Researcher: The target is the DUF7574 domain-containing protein.

Its sequence is: MTYGNYNNLNLTEVVEVSTYRECYDWRVLGVWWHEETNSYRVSTDAGCSCNSPWEYRKSLEDYGPPLTYVEARTKIQKEHFDPDCFSEKLDAIEKLVQFERNRQV

The starting minibinder is: PNEPERDAAEDMLISALEILEREDPGAYRRARQMNRTRAGKDRIVGAVLRVLSQNDVQKAANAILALVN

Predicted starting complex, target first:
Amino acid sequence: MTYGNYNNLNLTEVVEVSTYRECYDWRVLGVWWHEETNSYRVSTDAGCSCNSPWEYRKSLEDYGPPLTYVEARTKIQKEHFDPDCFSEKLDAIEKLVQFERNRQV
Amino acid sequence: PNEPERDAAEDMLISALEILEREDPGAYRRARQMNRTRAGKDRIVGAVLRVLSQNDVQKAANAILALVN
């Protein structure tokens, strides 16, 4: 799925996962890194077949407040994922951990 | 298990998997692979549920380790 306007905001995608398992509706969680503010952004979006994730997000603030690694990690864990999407929660956490390790090399 | 108890088990499972990832990456990978199916997830959550009352993340990690070895 082609995603939103965040490339124009200098956001680097860390991970995007589905948090909901239905045929016609979607819900997603995304994690981005923003180098200029040295911060992560974690946000959720929801929709249907008529629109795409993040398409109404226009500014950096629309992707969430600046977060440290620990804050981003916590936000993923506390977020509600559909029970059938627990593997996706684990994937998101794993990708964030790997991104943070690689960033600090 | 009721919904709050399952939620607590899943939170502890996440913490236990972080321990395994550091201490035994192979067991971590096997646990992640097992978790990709509903049957495998139910087995892992069940193992954590059996020790949940002990409120000890290391015991949960050990339970997962025993399950995937």

Modeller: Every structure and binding outcome here comes from prediction, and none from measurement.

Researcher: For the first round, say what the binder mutation E18D does to the interaction with the target.

Modeller: It tightens the predicted interaction. E18, on the binder's first helix, forms a salt bridge with target R73, and aspartate keeps that bridge with a side chain one carbon shorter. It may give up less freedom on pairing. Elsewhere, binder N35 settles against target F86, while binder R32 loses a hydrogen bond to the backbone of target S87. This variant becomes the parent, the design that further mutations build on.

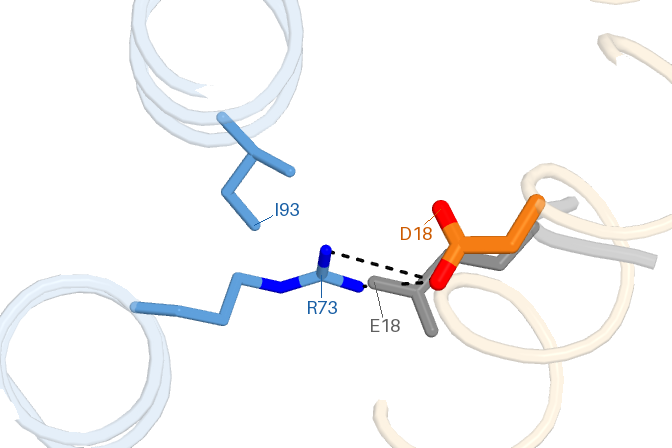
E18D beside target R73 and I93, with the old side chain in gray, the new one in orange and target residues in blue. These views use one predicted model apiece and draw its polar contacts as dashes; the text follows the consensus of the predictions, so the two can differ.

Researcher: Could you give me your best estimate of whether R32Y strengthens, weakens or preserves binding?

Modeller: Weakens it greatly, by this estimate. R32, on the binder's second helix, rests against target L90 and forms salt bridges with target D91 and E94. With tyrosine, the binder cannot be placed reliably. A neutral ring probably cannot stand in for a positive charge between two acids. The parent keeps R32.

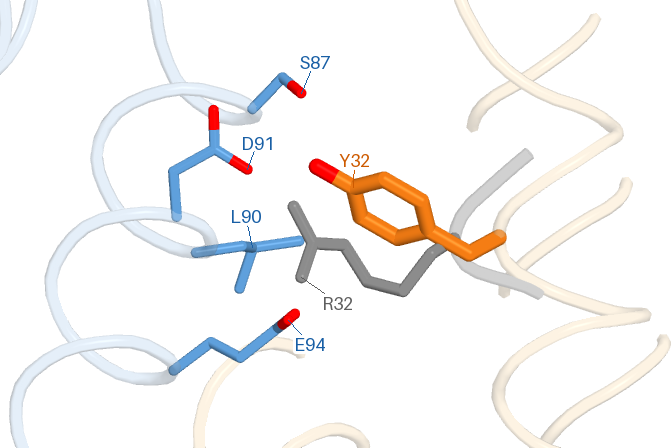
R32Y laid onto the parent's pose, with target S87, L90, D91 and E94.

Researcher: Does K41Y compromise recognition of the target?

Modeller: No, predicted recognition improves. K41, on the binder's third helix, lies against target F86 and hydrogen bonds to the backbone of target P83. Tyrosine gives up that bond and packs against both residues, and its flat ring plausibly suits their nonpolar rings. Binder R36 also gains a hydrogen bond to target S87 and a salt bridge with target D91, although binder Y28 stops packing against target E94. K41Y joins E18D in the parent.

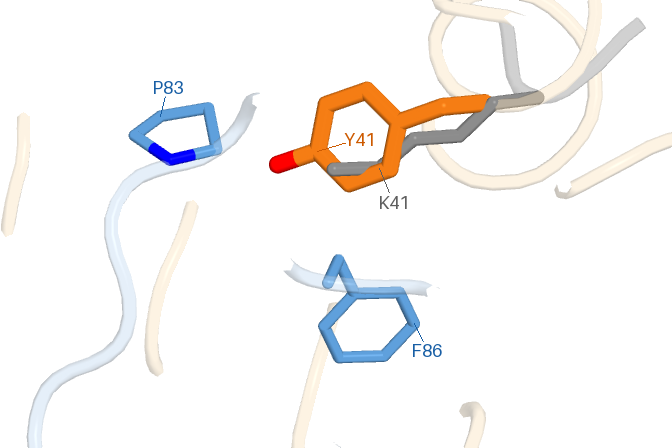
K41Y with target P83 and F86.

Researcher: Does Y28N improve binding, or is it a liability?

Modeller: It's predicted to be a serious liability. In this parent, Y28 on the second helix hydrogen bonds to target E94. Asparagine makes no lasting contact, presumably because it is too short to reach. Binder R32 also comes away from target L90, and binder R36 loses its bond to target S87. Y28 stays.

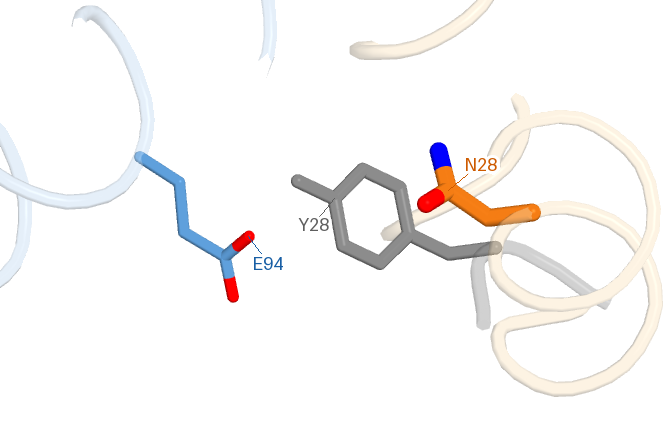
Y28N with target E94.

Researcher: What does E10L do to the interaction?

Modeller: It loosens the modelled interaction severely. E10, on the binder's first helix, packs against target F86, so leucine might seem a natural fit. Yet the variant has no dependable position on the target. That suggests glutamate supplies something beyond nonpolar contact, though the packing alone doesn't reveal what. The parent is unchanged.

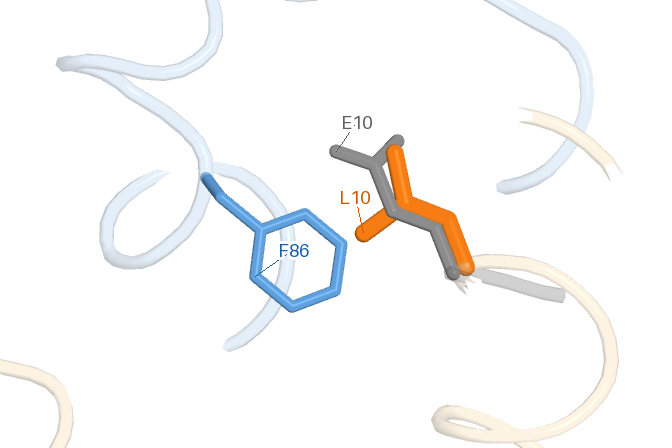
E10L superimposed on the parent's pose, with target F86.

Researcher: What is your best estimate for E10Q: stronger, weaker or preserved binding?

Modeller: Much weaker, by this estimate. Glutamine has nearly the shape of glutamate and still touches target F86. However, binder N35 loses its contact with that ring, and binder Y41 separates from target P83. Since the main chemical difference is the missing negative charge, I infer that the charge helps seat the binder. E10 is retained.

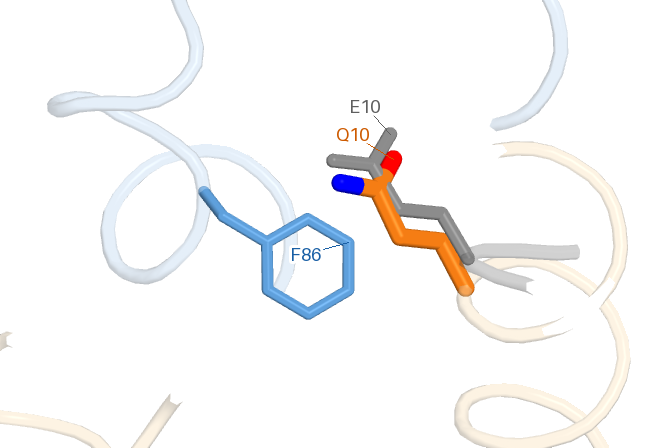
E10Q with target F86.

Researcher: Does I14H compromise recognition?

Modeller: Yes, predicted recognition is badly compromised. I14, on the binder's first helix, nestles against target Q77, F86 and I93. With histidine the binder sits differently, and the new side chain hydrogen bonds to target S87 and touches target E88 and D91. Those contacts replace the original ones, perhaps because a polar ring fits poorly in the largely nonpolar site. The parent keeps I14.

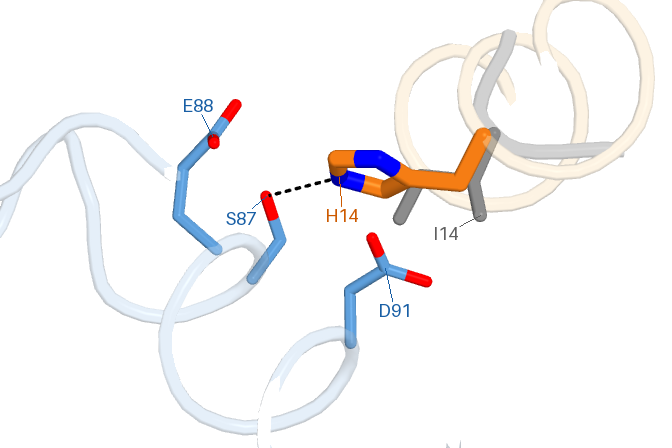
I14H with target S87, E88 and D91, the old binder laid onto the new pose.

Researcher: Is L13I an improvement or a liability?

Modeller: It improves predicted binding. From the binder's first helix, both leucine and isoleucine lean on target F86, and the mutation restores packing between binder Y28 and target E94. Branching closer to the backbone may give a better fit, but the contacts don't settle the reason. L13I is carried forward with E18D and K41Y.

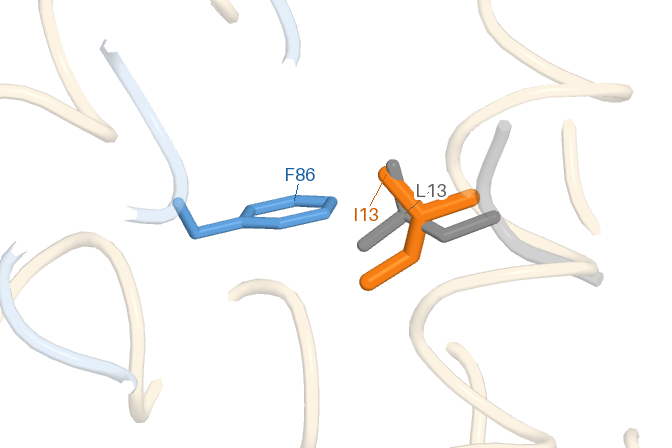
L13I with target F86.

Researcher: Say what R38A does to the interaction.

Modeller: Nothing notable; the predicted interaction holds. R38, on the binder's third helix, forms a salt bridge with target D84, whereas alanine has no persistent partner. Binder Y28 picks up a hydrogen bond to target E94. Either the bridge contributes little, as is common when water competes for the charges, or the new bond offsets its loss. The parent stays as it is.

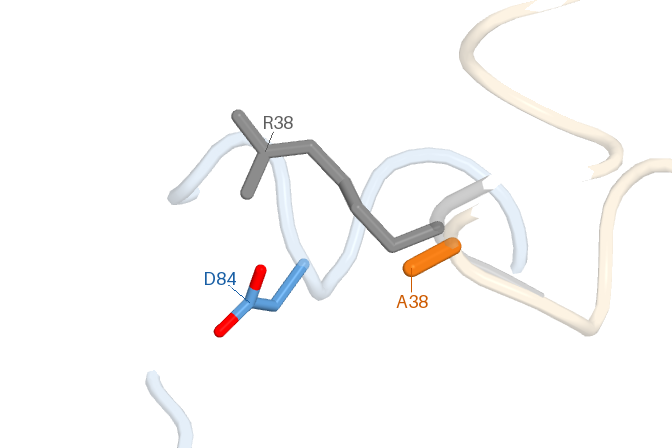
R38A with target D84.

Researcher: Would you estimate that I14L strengthens, weakens or preserves binding?

Modeller: Weakens, by this estimate, though less than histidine does. Leucine keeps the contacts with target Q77, F86 and I93 and also reaches target L90, while binder Y28 loses its packing against target E94. Touching more residues need not mean fitting better, and the site appears to prefer isoleucine's shape. I14 remains.

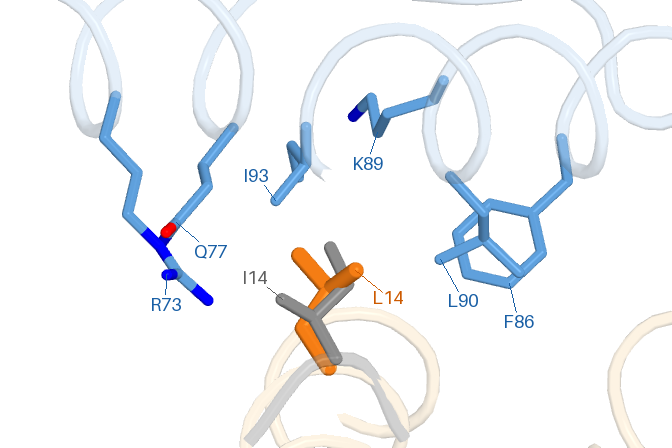
I14L among target R73, Q77, F86, K89, L90 and I93.

Researcher: Is recognition of the target compromised by E10M?

Modeller: Yes, severely, in the prediction. Methionine is unbranched and flexible, and in principle could lie along target F86 as glutamate does. No convincing bound arrangement emerges, though. So leucine's branching is unlikely to be the whole problem at this position, and the lost charge is again the likelier cause. The mutation is dropped.

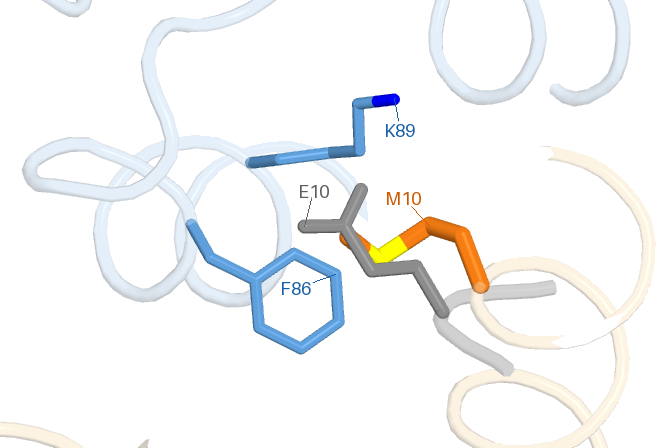
E10M laid onto the parent's pose, with target F86 and K89.

Researcher: Does N35L improve binding, or is it a liability?

Modeller: Neither; it's predicted to be neutral. N35, on the binder's second helix, touches target F86, and so does leucine. Binder Y28 trades its packing against target E94 for a hydrogen bond. A more hydrophobic neighbor on this side of the ring brings no evident benefit, so the parent keeps N35.

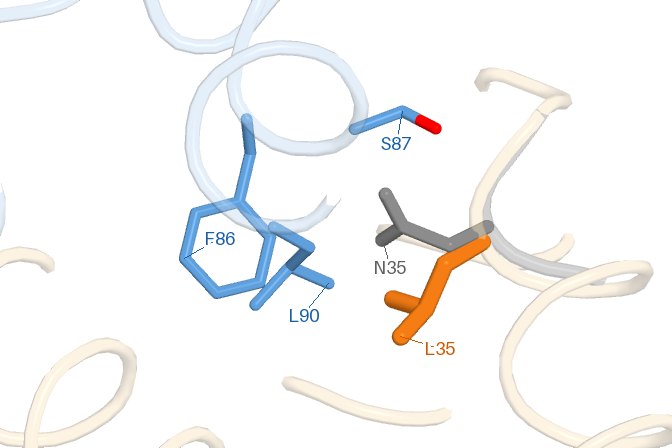
N35L with target F86, S87 and L90.

Researcher: Tell me what D11I does to the interaction.

Modeller: It loosens the computed interaction. D11, on the binder's first helix, hydrogen bonds to target Q77. Isoleucine's side chain cannot make that bond and finds no stable contact instead. Elsewhere, binder E10 gains a salt bridge with target K89, binder N35 reaches target L90, and binder Y28 switches from packing to hydrogen bonding with target E94. These gains apparently don't repay the loss, and D11 stays.

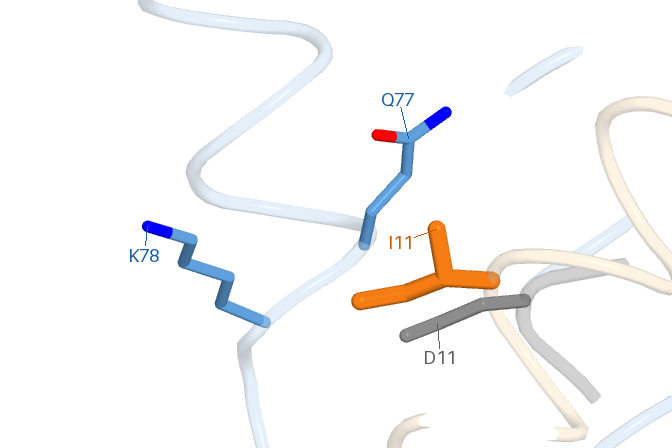
D11I with target Q77 and K78.

Researcher: By your best estimate, does I14N strengthen, weaken or preserve binding?

Modeller: It is expected to weaken binding sharply. Isoleucine fills the space by target Q77, F86 and I93, but with asparagine the binder's placement becomes uncertain. The amide would probably have to shed water in mostly nonpolar surroundings. Together with histidine and leucine, this suggests that both hydrophobicity and shape matter here. The parent is unchanged.

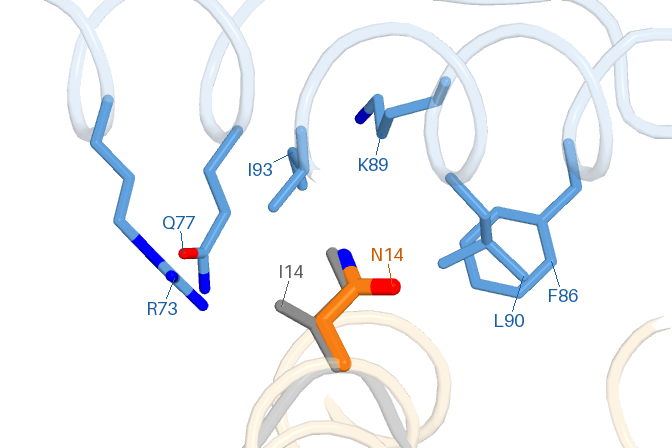
I14N overlaid on the parent's pose, with target R73, Q77, F86, K89, L90 and I93.

Researcher: Does E10K compromise recognition?

Modeller: Yes, modelled recognition suffers greatly. Where glutamate lies against target F86, lysine forms a salt bridge with target D84, and the binder adopts a different pose. Reversing the charge seems to disfavor the original arrangement, and a new salt bridge does not make the alternative a good one. E10 stays.

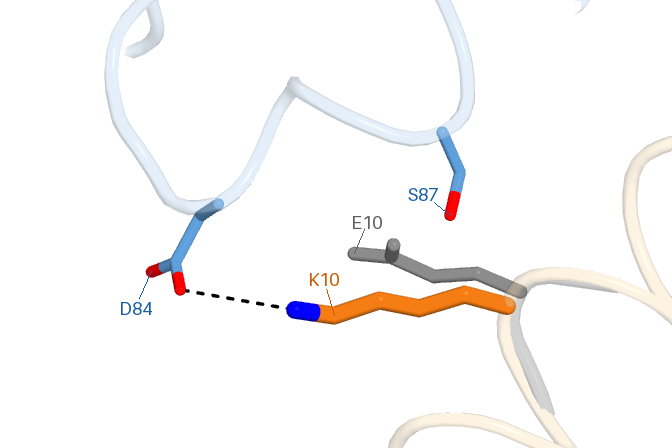
E10K with target D84 and S87, the old binder superimposed on the new pose.

Researcher: Does R6L help binding, or is it a liability?

Modeller: Neither, according to the prediction. R6, near the start of the binder's first helix, rests on target P83, which leucine only grazes. Binder Y28 gains a hydrogen bond to target E94. The arginine's contact looks dispensable, but with no clear gain the mutation isn't carried forward.

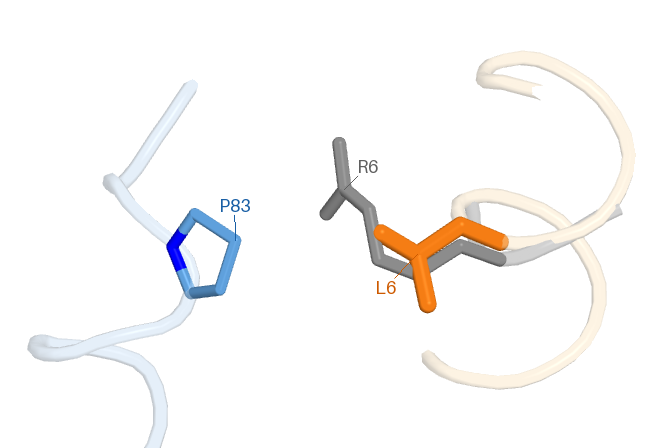
R6L with target P83.

Researcher: What does E10V do to the interaction?

Modeller: It loosens the predicted interaction drastically. The parent's glutamate sits against target F86, while the valine variant has no trustworthy pose from which to read contacts. Valine is short and a poor helix former, which may add to the damage, but what it shares with the other replacements here is the loss of the carboxylate. The parent keeps E10.

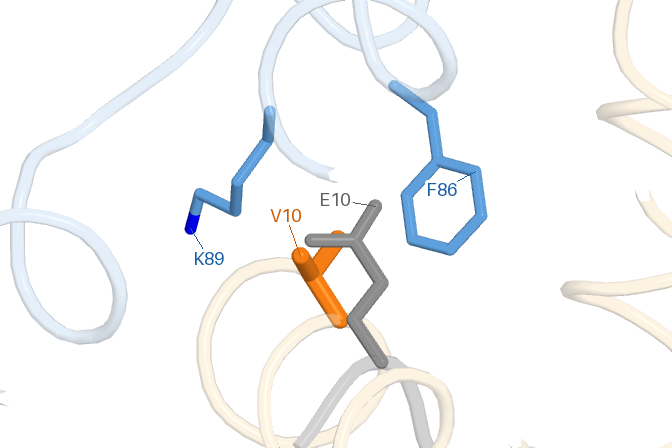
E10V with target F86 and K89.

Researcher: With L13I now in the parent, would you estimate that Y28N strengthens, weakens or preserves binding?

Modeller: Weakens it greatly again, by this estimate. Here tyrosine packs against target E94, and asparagine holds no steady contact. Salt bridges also disappear between binder E21 and target R101, and between binder R29 and target E94. Binder R32 gains a hydrogen bond to the backbone of target L90, and binder N35 packs against that leucine, without rescuing the variant. In both parents, tyrosine seems to support contacts beyond its own, so it stays.

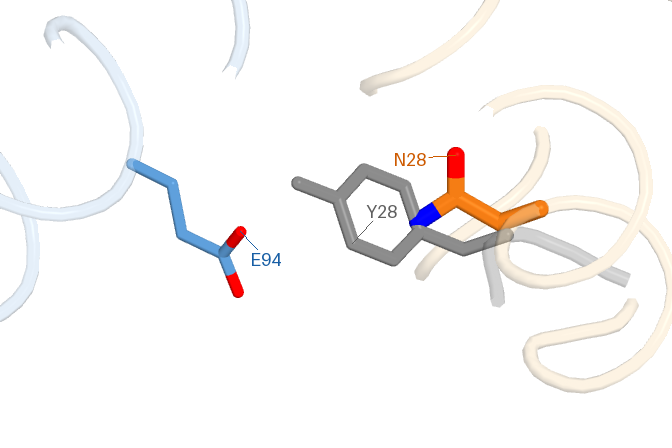
Y28N in the parent carrying L13I, with target E94.

Researcher: Which design ranks best overall?

Modeller: The one with L13I, E18D and K41Y. It ranks far above the start, and its interface is predicted with confidence.

Its sequence is: PNEPERDAAEDMIISALDILEREDPGAYRRARQMNRTRAGYDRIVGAVLRVLSQNDVQKAANAILALVN

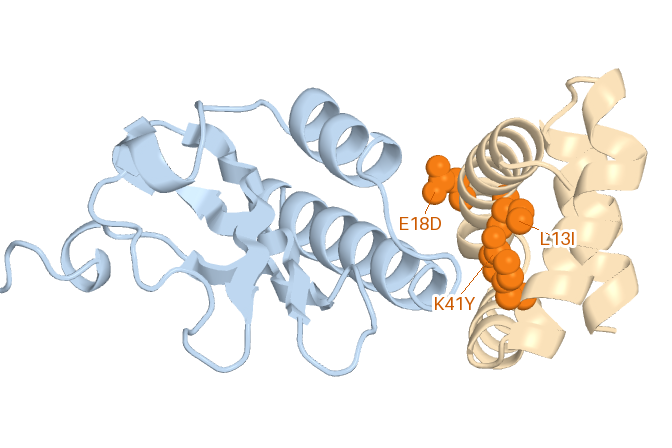
The whole final complex, with the target in pale blue, the binder in pale orange and the side chains that differ from the start as orange spheres.

Researcher: What does this target want from a binder?

Modeller: The predictions favor close, well-shaped packing around target F86. On the binder, that means isoleucine over leucine at both 13 and 14, and tyrosine at 41, where it also covers target P83. They strongly favor glutamate at binder position 10, probably for its charge. Target K89 is nearby, but the final design shows no salt bridge to it, so that preference isn't fully explained.

Around target L90, D91 and E94, they favor the positive charge of binder R32 and the long aromatic side chain of binder Y28. Aspartates suit binder positions 11 and 18, facing target Q77 and R73 respectively. Binder positions 6, 35 and 38 look more forgiving, on the evidence of one replacement each.

The changes they disfavor in the binder are a neutral or positive residue at 10, a polar one at 14, a short amide at 28, tyrosine in place of the charge at 32 and, less severely, a hydrophobic replacement for the hydrogen-bonding aspartate at 11.